This site poses a mixed chemical problem: an antibody must meet strands studded with charged side chains and, beside them, proline-rich loops and an exposed phenylalanine. The target is a proteinase inhibitor I42 chagasin domain-containing protein from Angustibacter sp. Root456, possibly just one domain of it. Every structure and binding outcome here comes from a computer model, and none is measured.

Target sequence: MVISLEETPTTGYQWEVADAPQGVEVDDTRFEPPKSQAPGAAGRRVITVRATAVGEHHLHVQRRRAWEPAAAETLEVVVNAS

Starting antibody Fv: VH: QVQLQESGAEVMKPGASVKISCKATGYNFTAGYMEWVKQRPGHGLEWIGEIRPRSGRAYYNEKFKGKATFTADTSSNTAYMQLSSLTSEDSAVYYCARSNDYIDYWGQGTTLTVSS VL: DIELTQSPATLSVTPGDSVSLSCRASQSVSYLLHWYQQKSHESPRLLIKYASMLFSGIPSRFSGSGSGTDFTLSINSVETEDFGMYFCQQTYKKPLTFGGGTKLEIK

Co-folded model of the target and the binder:
């Protein structure tokens, strides 16, 4: 399963996994550059996850600056495996 | 505190193989990538490739395919690069470097000398 | 492969001078260009990431600018500890590539 989120690293913000439940593995997290060549253009944070157990799993991702304690944004991602 | 400790200098004969180690401390070794970089005097820096320690998956610069092989041991937090069929062109300083979208910390370098 | 051309090859200055180092890419790398310093007999260290973001612990006299193909590293009031090699690196497209470097030396 691939999670793709808009990210502008020049603002200091980065999407990261806040927690990962038992039954989900985070296989990769990579920044894909924007197609636009404009300074500060947004690209994509691509997070690859894999369910390791049957069921519904709830993964949380957050957009945060490393020097700030609180996230600006948090998302819940549901990972299903049958 | 992030630290990458590489194995010591090596003197090798042409045709031999060498394995350089890179022990990581001070961070989660399975997060991100380990990069390998070659530096020859007057030739600057060349990217050899990278390995993701979590999966053992490696990507090689085409120039180094068949020359370099990457492995990682997550139980010892150590990445390895093997160089095969050594020639004088392989004489260089080799760095391991941690990355997550960009290199942020470098090992101290391993000097390899290949001489007949 | 994306070629990074750094100029000048050598820059001779007196401490206190302000300087600019150029890095030009053979094709656009967006802002995915990073700057490293390497002092004699040392490994490189990161100065600037994403063209303009100062890395943690790096003095504010260092700054970066540019996007696309033309990038500049600036040092305001060079200090004696700043002499050494400076490399740009792109992470836009594999293989990752480095510039040939600029040597900053005492006049």
């Amino acid at each position: 399963m691939v999670i793709s989120l808009e990210e502008t690293p020049t603002t200091g913000y980065q999407w990261e996994v806040a927690d990962a439940p038992q039954g989900v593995e985070v296989d990769d997290t990579r920044f894909e550059p924007p197609k636009s060549q404009a300074p500060g253009a947004a690209g994509r944070r691509v997070i690859t996850v894999r369910a390791t157990a049957v069921g519904e799993h709830h993964l949380h991702v957050q957009r945060r600056r490393a020097w700030e304690p609180a996230a600006a944004e948090t998302l819940e991602v549901v990972v299903n495996a049958s | 505190q992030v630290q990458l400790q590489e194995s010591g200098a090596e003197v090798m004969k042409p045709g031999a193989s060498v394995k350089i180690s890179c022990k990581a401390t001070g961070y989660n070794f399975t997060a991100g990538y380990m990069e390998w970089v070659k530096q020859r005097p007057g030739h600057g820096l060349e990217w050899i490739g990278e390995i993701r320690p979590r999966s053992g998956r490696a990507y090689y610069n085409e120039k180094f395919k068949g020359k370099a092989t990457f492995t990682a041991d997550t139980s010892s937090n150590t990445a390895y690069m093997q160089l095969s069929s050594l020639t004088s062109e392989d004489s260089a300083v080799y760095y391991c470097a941690r990355s997550n979208d960009y290199i942020d910390y470098w090992g101290q370098g391993t000097t390899l000398t290949v001489s007949s | 492969d994306i070629e990074l051309t750094q100029s000048p090859a050598t820059l001779s200055v007196t401490p206190g001078d302000s300087v600019s180092l150029s890095c030009r890419a053979s094709q656009s790398v967006s802002y995915l260009l990073h700057w490293y310093q390497q002092k004699s007999h040392e490994s490189p260290r990161l100065l600037i990431k994403y063209a303009s973001m100062l890395f943690s612990g790096i003095p504010s006299r260092f700054s970066g600018s540019g996007s696309g193909t033309d990038f500049t590293l600036s040092i305001n009031s060079v200090e004696t500890e700043d002499f050494g090699m400076y490399f740009c690196q792109q992470t836009y497209k594999k293989p990752l590539t480095f510039g040939g470097g600029t040597k900053l030396e005492i006049k």

Binder residues are marked HC (heavy chain) or LC (light chain) and numbered sequentially along each chain; unmarked residues are the target's. Each step is compared with the incumbent, the best design so far.

Does LC Tyr31 to His weaken the interaction? Yes, it is predicted to. This CDR-L1 tyrosine lies against Pro9, Thr10, Phe31, Pro34, Gly40 and Ala41 and hydrogen-bonds to the Ala41 backbone. With histidine the model finds no reliable pose, perhaps because the smaller, more polar ring cannot span that surface.

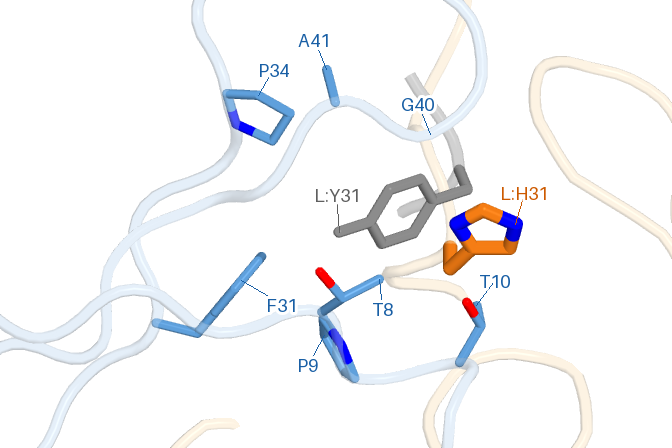
LC Tyr31 to His near Pro9, Phe31 and Ala41, with the old side chain gray, the new one orange and target residues blue. Each close-up shows one of several predicted models, with close polar atoms joined by dashes; the description keeps to bonds found in a majority of the models.

Are HC Ser99 to Arg and HC Asp101 to Tyr, together, a help, a hindrance or neither? A hindrance, the model predicts. In CDR-H3, the serine has no lasting contact, while the aspartate forms a salt bridge with Arg45 and a hydrogen bond to the Phe31 backbone. The variant's placement is uncertain. Losing the charge pair is a plausible cause, though neither mutation is tested alone.

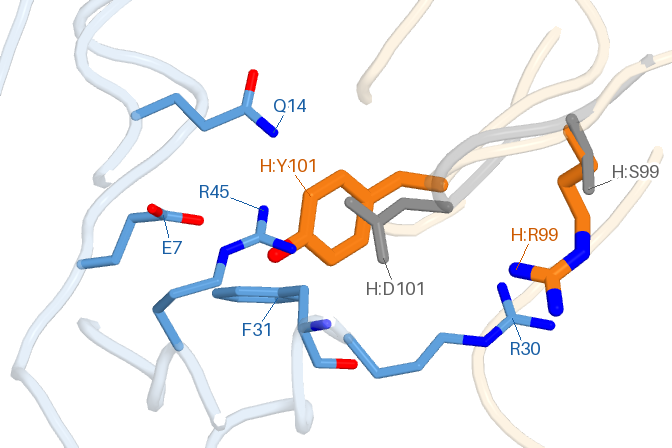
HC Ser99 to Arg and HC Asp101 to Tyr, overlaid on the incumbent's pose near Phe31 and Arg45.

Does a variant with HC Tyr33 to Asn, LC Val29 to Ser, LC Tyr31 to His and LC Leu32 to Met hold on more tightly? Seemingly not; its predicted grip loosens. The mutations replace a hydrogen-bond partner of Asp28 and the CDR-L1 side chains covering Phe31, leaving no dependable pose. The histidine, unfavorable by itself, may be explanation enough.

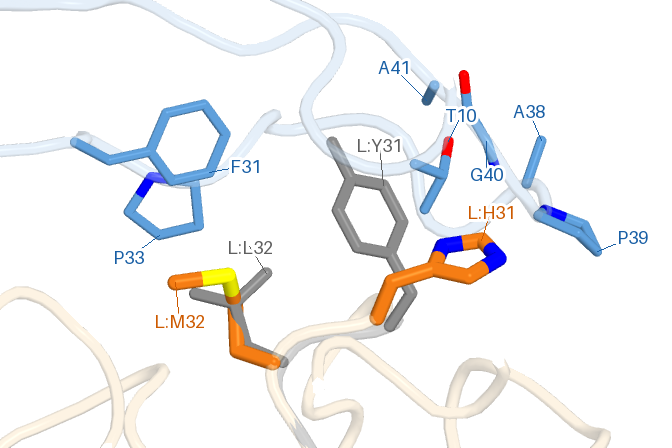
LC Tyr31 to His and LC Leu32 to Met, overlaid on the incumbent's pose near Phe31 and Pro33.

Can you tell me whether HC Tyr33 to Arg affects binding? It seems to: predicted binding weakens. The CDR-H1 tyrosine hydrogen-bonds to Asp28. Arginine could in principle pair with that acid, but this variant cannot be placed with confidence, and the contacts do not say why.

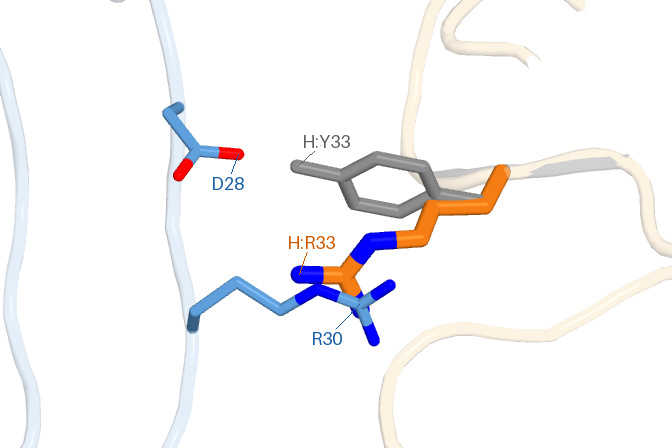
HC Tyr33 to Arg, overlaid on the incumbent's pose near Asp28 and Arg30.

Does combining HC Arg52 to Lys, LC Ser30 to Asn, LC Tyr31 to Leu and LC Tyr50 to Arg impair binding? Yes, modelled binding is impaired. HC Arg52 hydrogen-bonds to the Asp27 backbone, and both tyrosines rest on Pro9. The variant has no settled pose. Removing two rings from that proline may be costly, but the four effects cannot be separated.

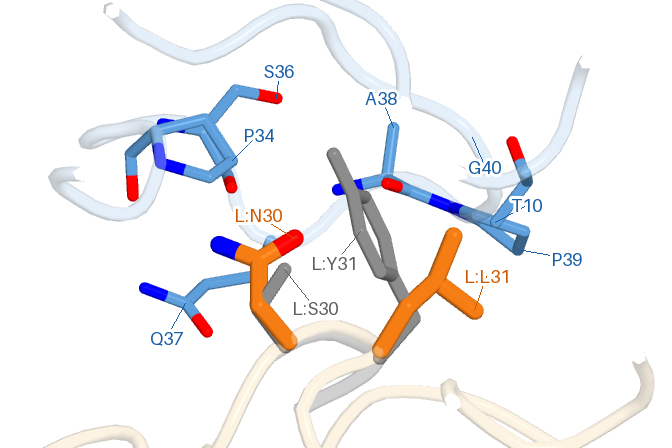
LC Ser30 to Asn and LC Tyr31 to Leu, overlaid on the incumbent's pose near Pro34 and Gln37.

How would you characterise the outcome of HC Ala31 to Leu with LC Tyr50 to Trp? Improved predicted binding, and both are carried forward. In CDR-L2, tryptophan keeps the tyrosine's contact with Pro9 and also reaches Phe31, while the leucine only grazes Val26 and Asp27. LC Met53 gains Gly12 and Trp67, and LC Ser67 loses its hydrogen bond to the Gln37 backbone. Broader nonpolar packing may explain the gain, though neither mutation is isolated.

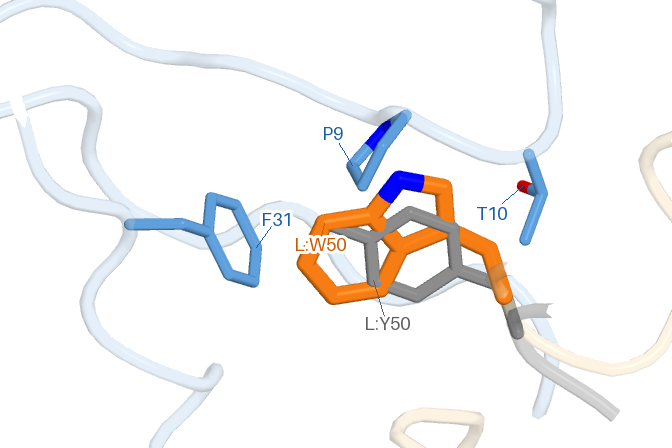
LC Tyr50 to Trp beside Pro9, Thr10 and Phe31.

Do HC Arg54 to Gly and LC Ser30 to Arg weaken the interaction? Yes, the predicted loss is large. Glycine removes a CDR-H2 salt bridge and backbone hydrogen bond with Asp27, while arginine adds bulk and charge where serine just brushes Pro34 and Gln37. Either could account for the unresolved pose.

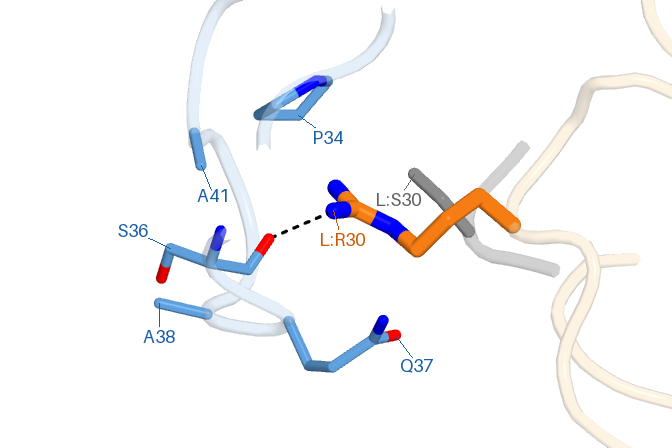
LC Ser30 to Arg beside Pro34, Ser36 and Gln37.

What is your verdict on LC Tyr31 to Leu alone? A major hindrance in the model, with no trustworthy pose. Leucine has neither a flat ring to lay against Pro9, Phe31 and Pro34 nor a hydroxyl to offer the Ala41 backbone, so being hydrophobic is apparently not enough.

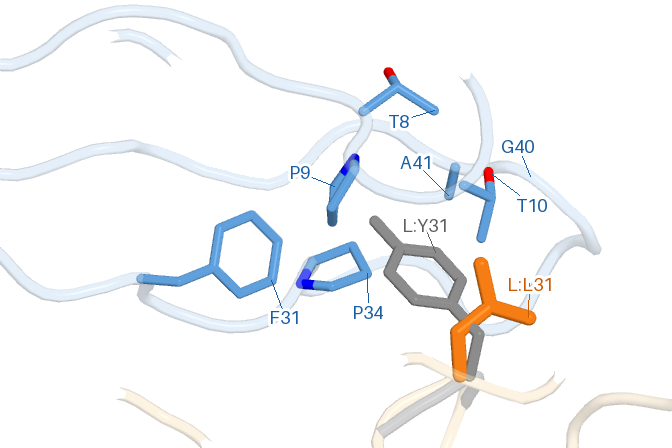
LC Tyr31 to Leu, overlaid on the incumbent's pose near Pro9, Phe31 and Ala41.

Does the HC Thr30 to Glu variant hold on more tightly? Seemingly not; its predicted grip stays similar, and the incumbent stands. Both side chains only skim Asp27, suggesting that this CDR-H1 position is too peripheral for the added charge to matter.

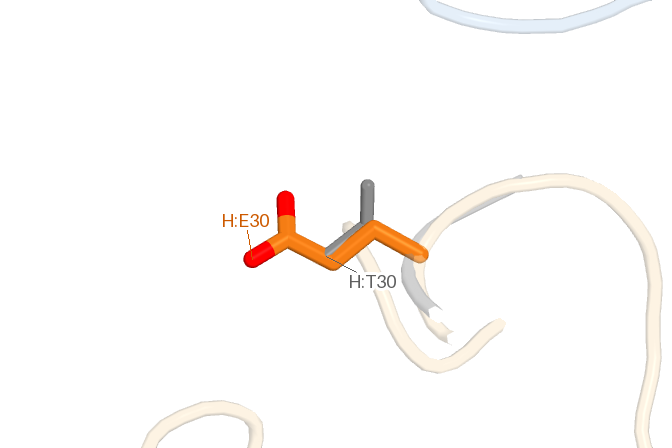
HC Thr30 to Glu, with no target residue near enough to draw.

Does LC Tyr31 to Ser affect binding? It seems to: computed binding weakens sharply, and the pose becomes uncertain. Serine keeps a hydroxyl but is probably too short to reach Ala41 or cover Phe31. Like histidine and leucine, it points to a need for tyrosine's size and shape.

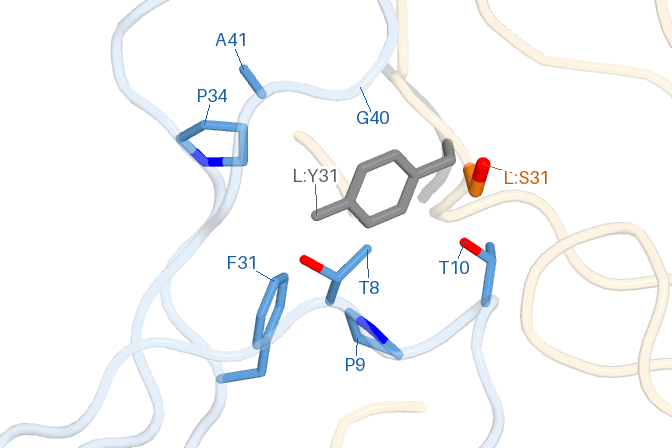
LC Tyr31 to Ser beside Pro9, Phe31 and Ala41.

Does LC Ser30 to Val impair binding? No, it improves predicted binding and joins the incumbent. Serine's glancing contact with Pro34 and Gln37 becomes real packing. A compact, nonpolar branch seems to suit the proline ring and the hydrocarbon part of the glutamine.

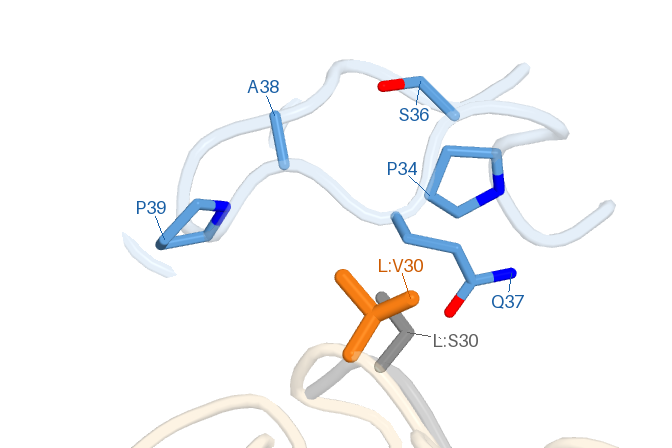
LC Ser30 to Val beside Pro34 and Gln37.

What is the binding outcome of HC Arg54 to Lys? Essentially unchanged in the model, so arginine stays. Lysine loses the hydrogen bond to the Asp27 backbone, but keeps the salt bridge to that residue and adds one to Glu25. Both sit near the like-charged Arg50. Either long, positive side chain appears to serve.

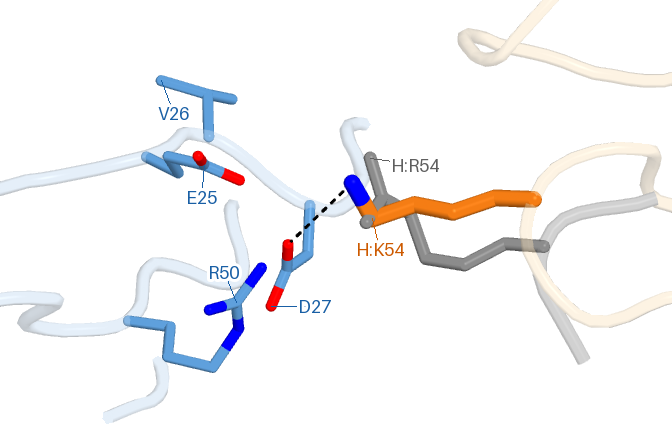
HC Arg54 to Lys near Glu25, Asp27 and Arg50.

Do HC Ser99 to Ala and LC Val30 to Asp weaken the interaction? Yes, severely, according to the prediction, which yields no firm pose. The serine has no stable target contact, whereas the valine sits against Pro34 and Gln37. Putting a charge there is the likelier cause, though it is not isolated.

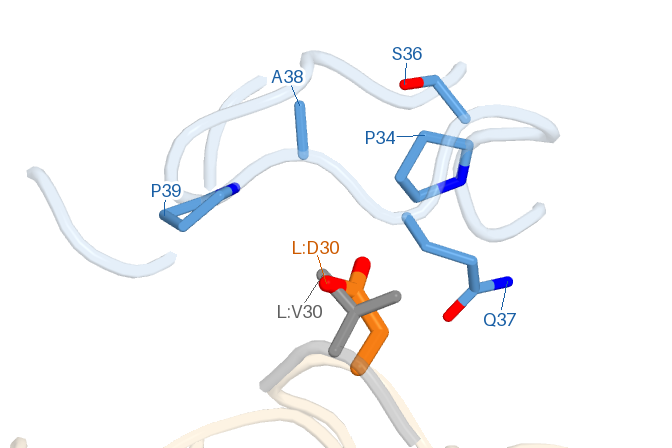
LC Val30 to Asp beside Pro34 and Gln37.

Is LC Ser28 to Gly a help, a hindrance or neither? A predicted help, and it is kept. Serine's hydrogen bond to Gln37 gives way to one from the glycine backbone, and the LC Val30 backbone gains another. Glycine's flexibility may let CDR-L1 present its main chain to the glutamine.

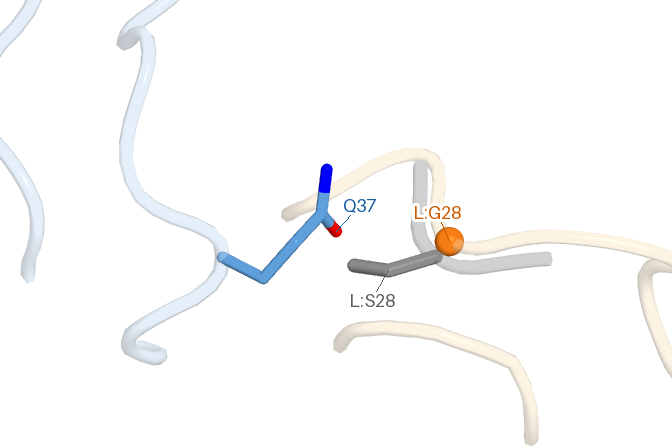
LC Ser28 to Gly beside Gln37.

Does a variant with LC Gly28 to Asn, LC Val30 to Pro, LC Tyr31 to Leu and LC Ser52 to Ile hold on more tightly? Seemingly not; its modelled grip loosens greatly, with no clear pose. The first two alter residues whose backbones bond to Gln37, and proline cannot donate such a bond. The leucine, already very damaging alone, could suffice.

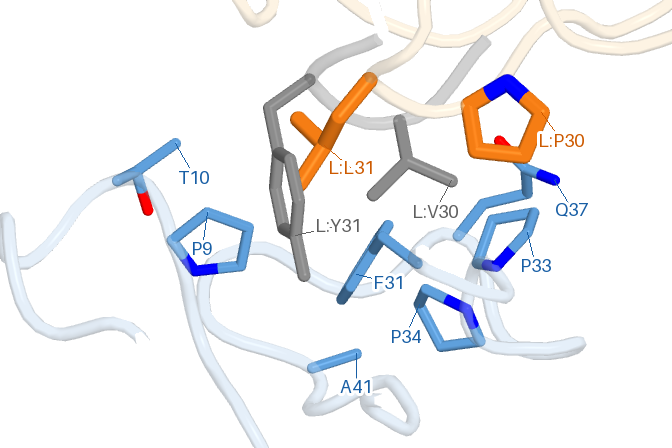
LC Val30 to Pro and LC Tyr31 to Leu near Phe31, Pro34 and Gln37.

Do HC Tyr33 to Arg, HC Arg52 to Lys, LC Val29 to Ile and LC Ser52 to Asn together affect binding? They seem to: predicted binding improves, and all four are adopted. HC Tyr33 has by now no regular contact, and its replacement takes over the Asp28 salt bridge from HC Arg52, where lysine only brushes that acid. LC Ile29 adds a backbone hydrogen bond to Gln37, and LC Asn52 settles against Thr10. HC Asp101 loses its packing on Arg30.

No single mutation can be credited. HC Arg33 is unfavorable in the starting design, so context appears to matter; perhaps it fits better without a second arginine competing for Asp28.

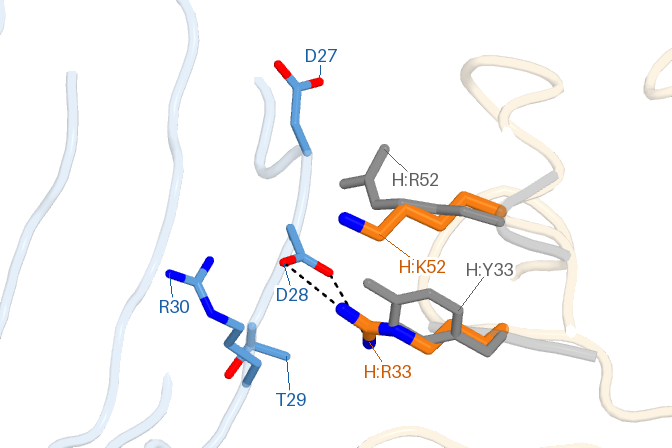
HC Tyr33 to Arg and HC Arg52 to Lys near Asp27 and Asp28.

Does HC Leu31 to Gln impair binding? No; predicted binding is left intact, and leucine stays. A faint contact with Val26 disappears, while HC Arg54 gains a hydrogen bond to that residue's backbone. This tolerance hints that the tryptophan mattered more when it arrived alongside the leucine.

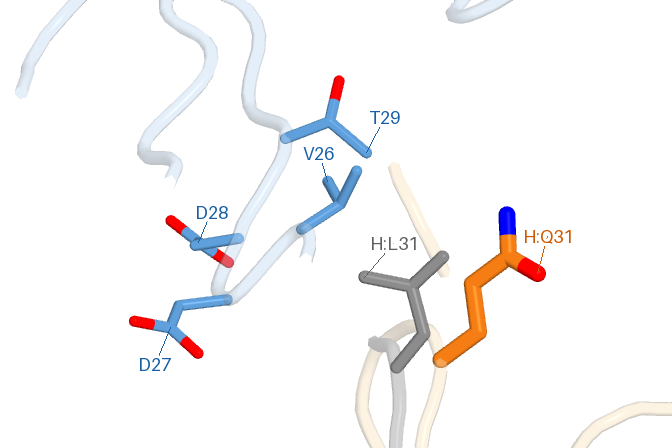
HC Leu31 to Gln near Val26 and Asp27.

How would you characterise the outcome of LC Leu32 to Gln? Heavily impaired predicted binding. Both side chains lie against Phe31 and Pro33, so the contacts alone do not explain it. Burying a polar amide against two nonpolar rings probably costs hydration that nothing repays.

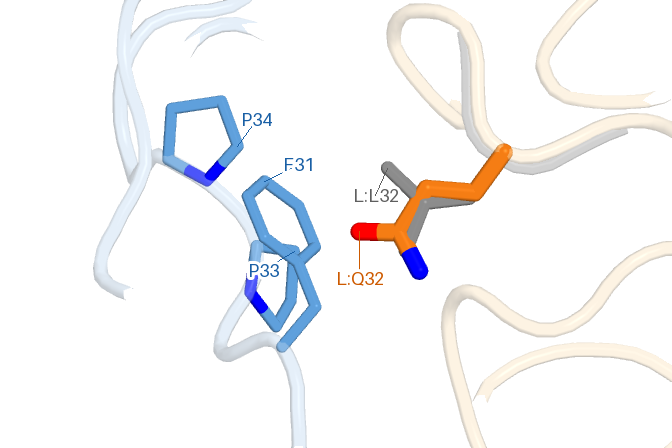
LC Leu32 to Gln beside Phe31, Pro33 and Pro34.

The last incumbent is the best design overall, with a confidently modelled interface and far better predicted binding than the start. It carries HC Leu31, HC Arg33, HC Lys52, LC Gly28, LC Ile29, LC Val30, LC Trp50 and LC Asn52.

Final sequences: VH: QVQLQESGAEVMKPGASVKISCKATGYNFTLGRMEWVKQRPGHGLEWIGEIKPRSGRAYYNEKFKGKATFTADTSSNTAYMQLSSLTSEDSAVYYCARSNDYIDYWGQGTTLTVSS VL: DIELTQSPATLSVTPGDSVSLSCRASQGIVYLLHWYQQKSHESPRLLIKWANMLFSGIPSRFSGSGSGTDFTLSINSVETEDFGMYFCQQTYKKPLTFGGGTKLEIK

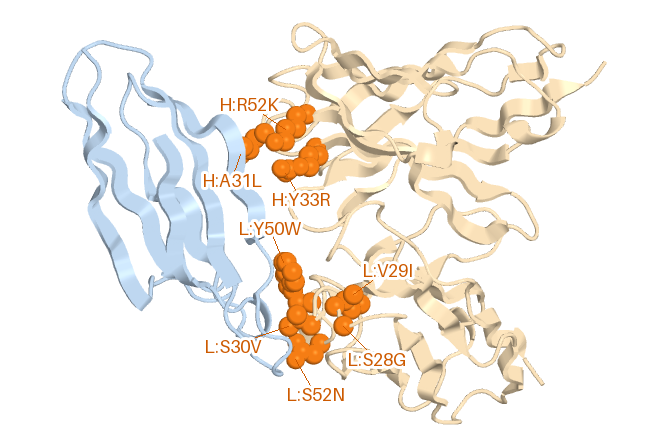
The final complex, with the target pale blue, the binder pale orange and side chains that differ from the start as orange spheres.

What does this target want from a binder? The predictions favor aromatic and nonpolar cover over Pro9, Phe31, Pro33 and Pro34, supplied by LC Tyr31, LC Leu32, a compact LC Val30 and probably LC Trp50. At Gln37 they favor backbone hydrogen bonds from CDR-L1, helped by LC Gly28.

Along the strands they favor complementary charges: arginine or lysine at HC 54 for Glu25 and Asp27, HC Asp101 for Arg45, and HC Arg33 for Asp28, though that arginine helps only as part of its combination. HC 30 and HC 31 appear tolerant. The predictions argue against replacing LC Tyr31 or making LC 32 polar and, less certainly, against charge at LC 30 or removing the charges at HC 54 and HC 101.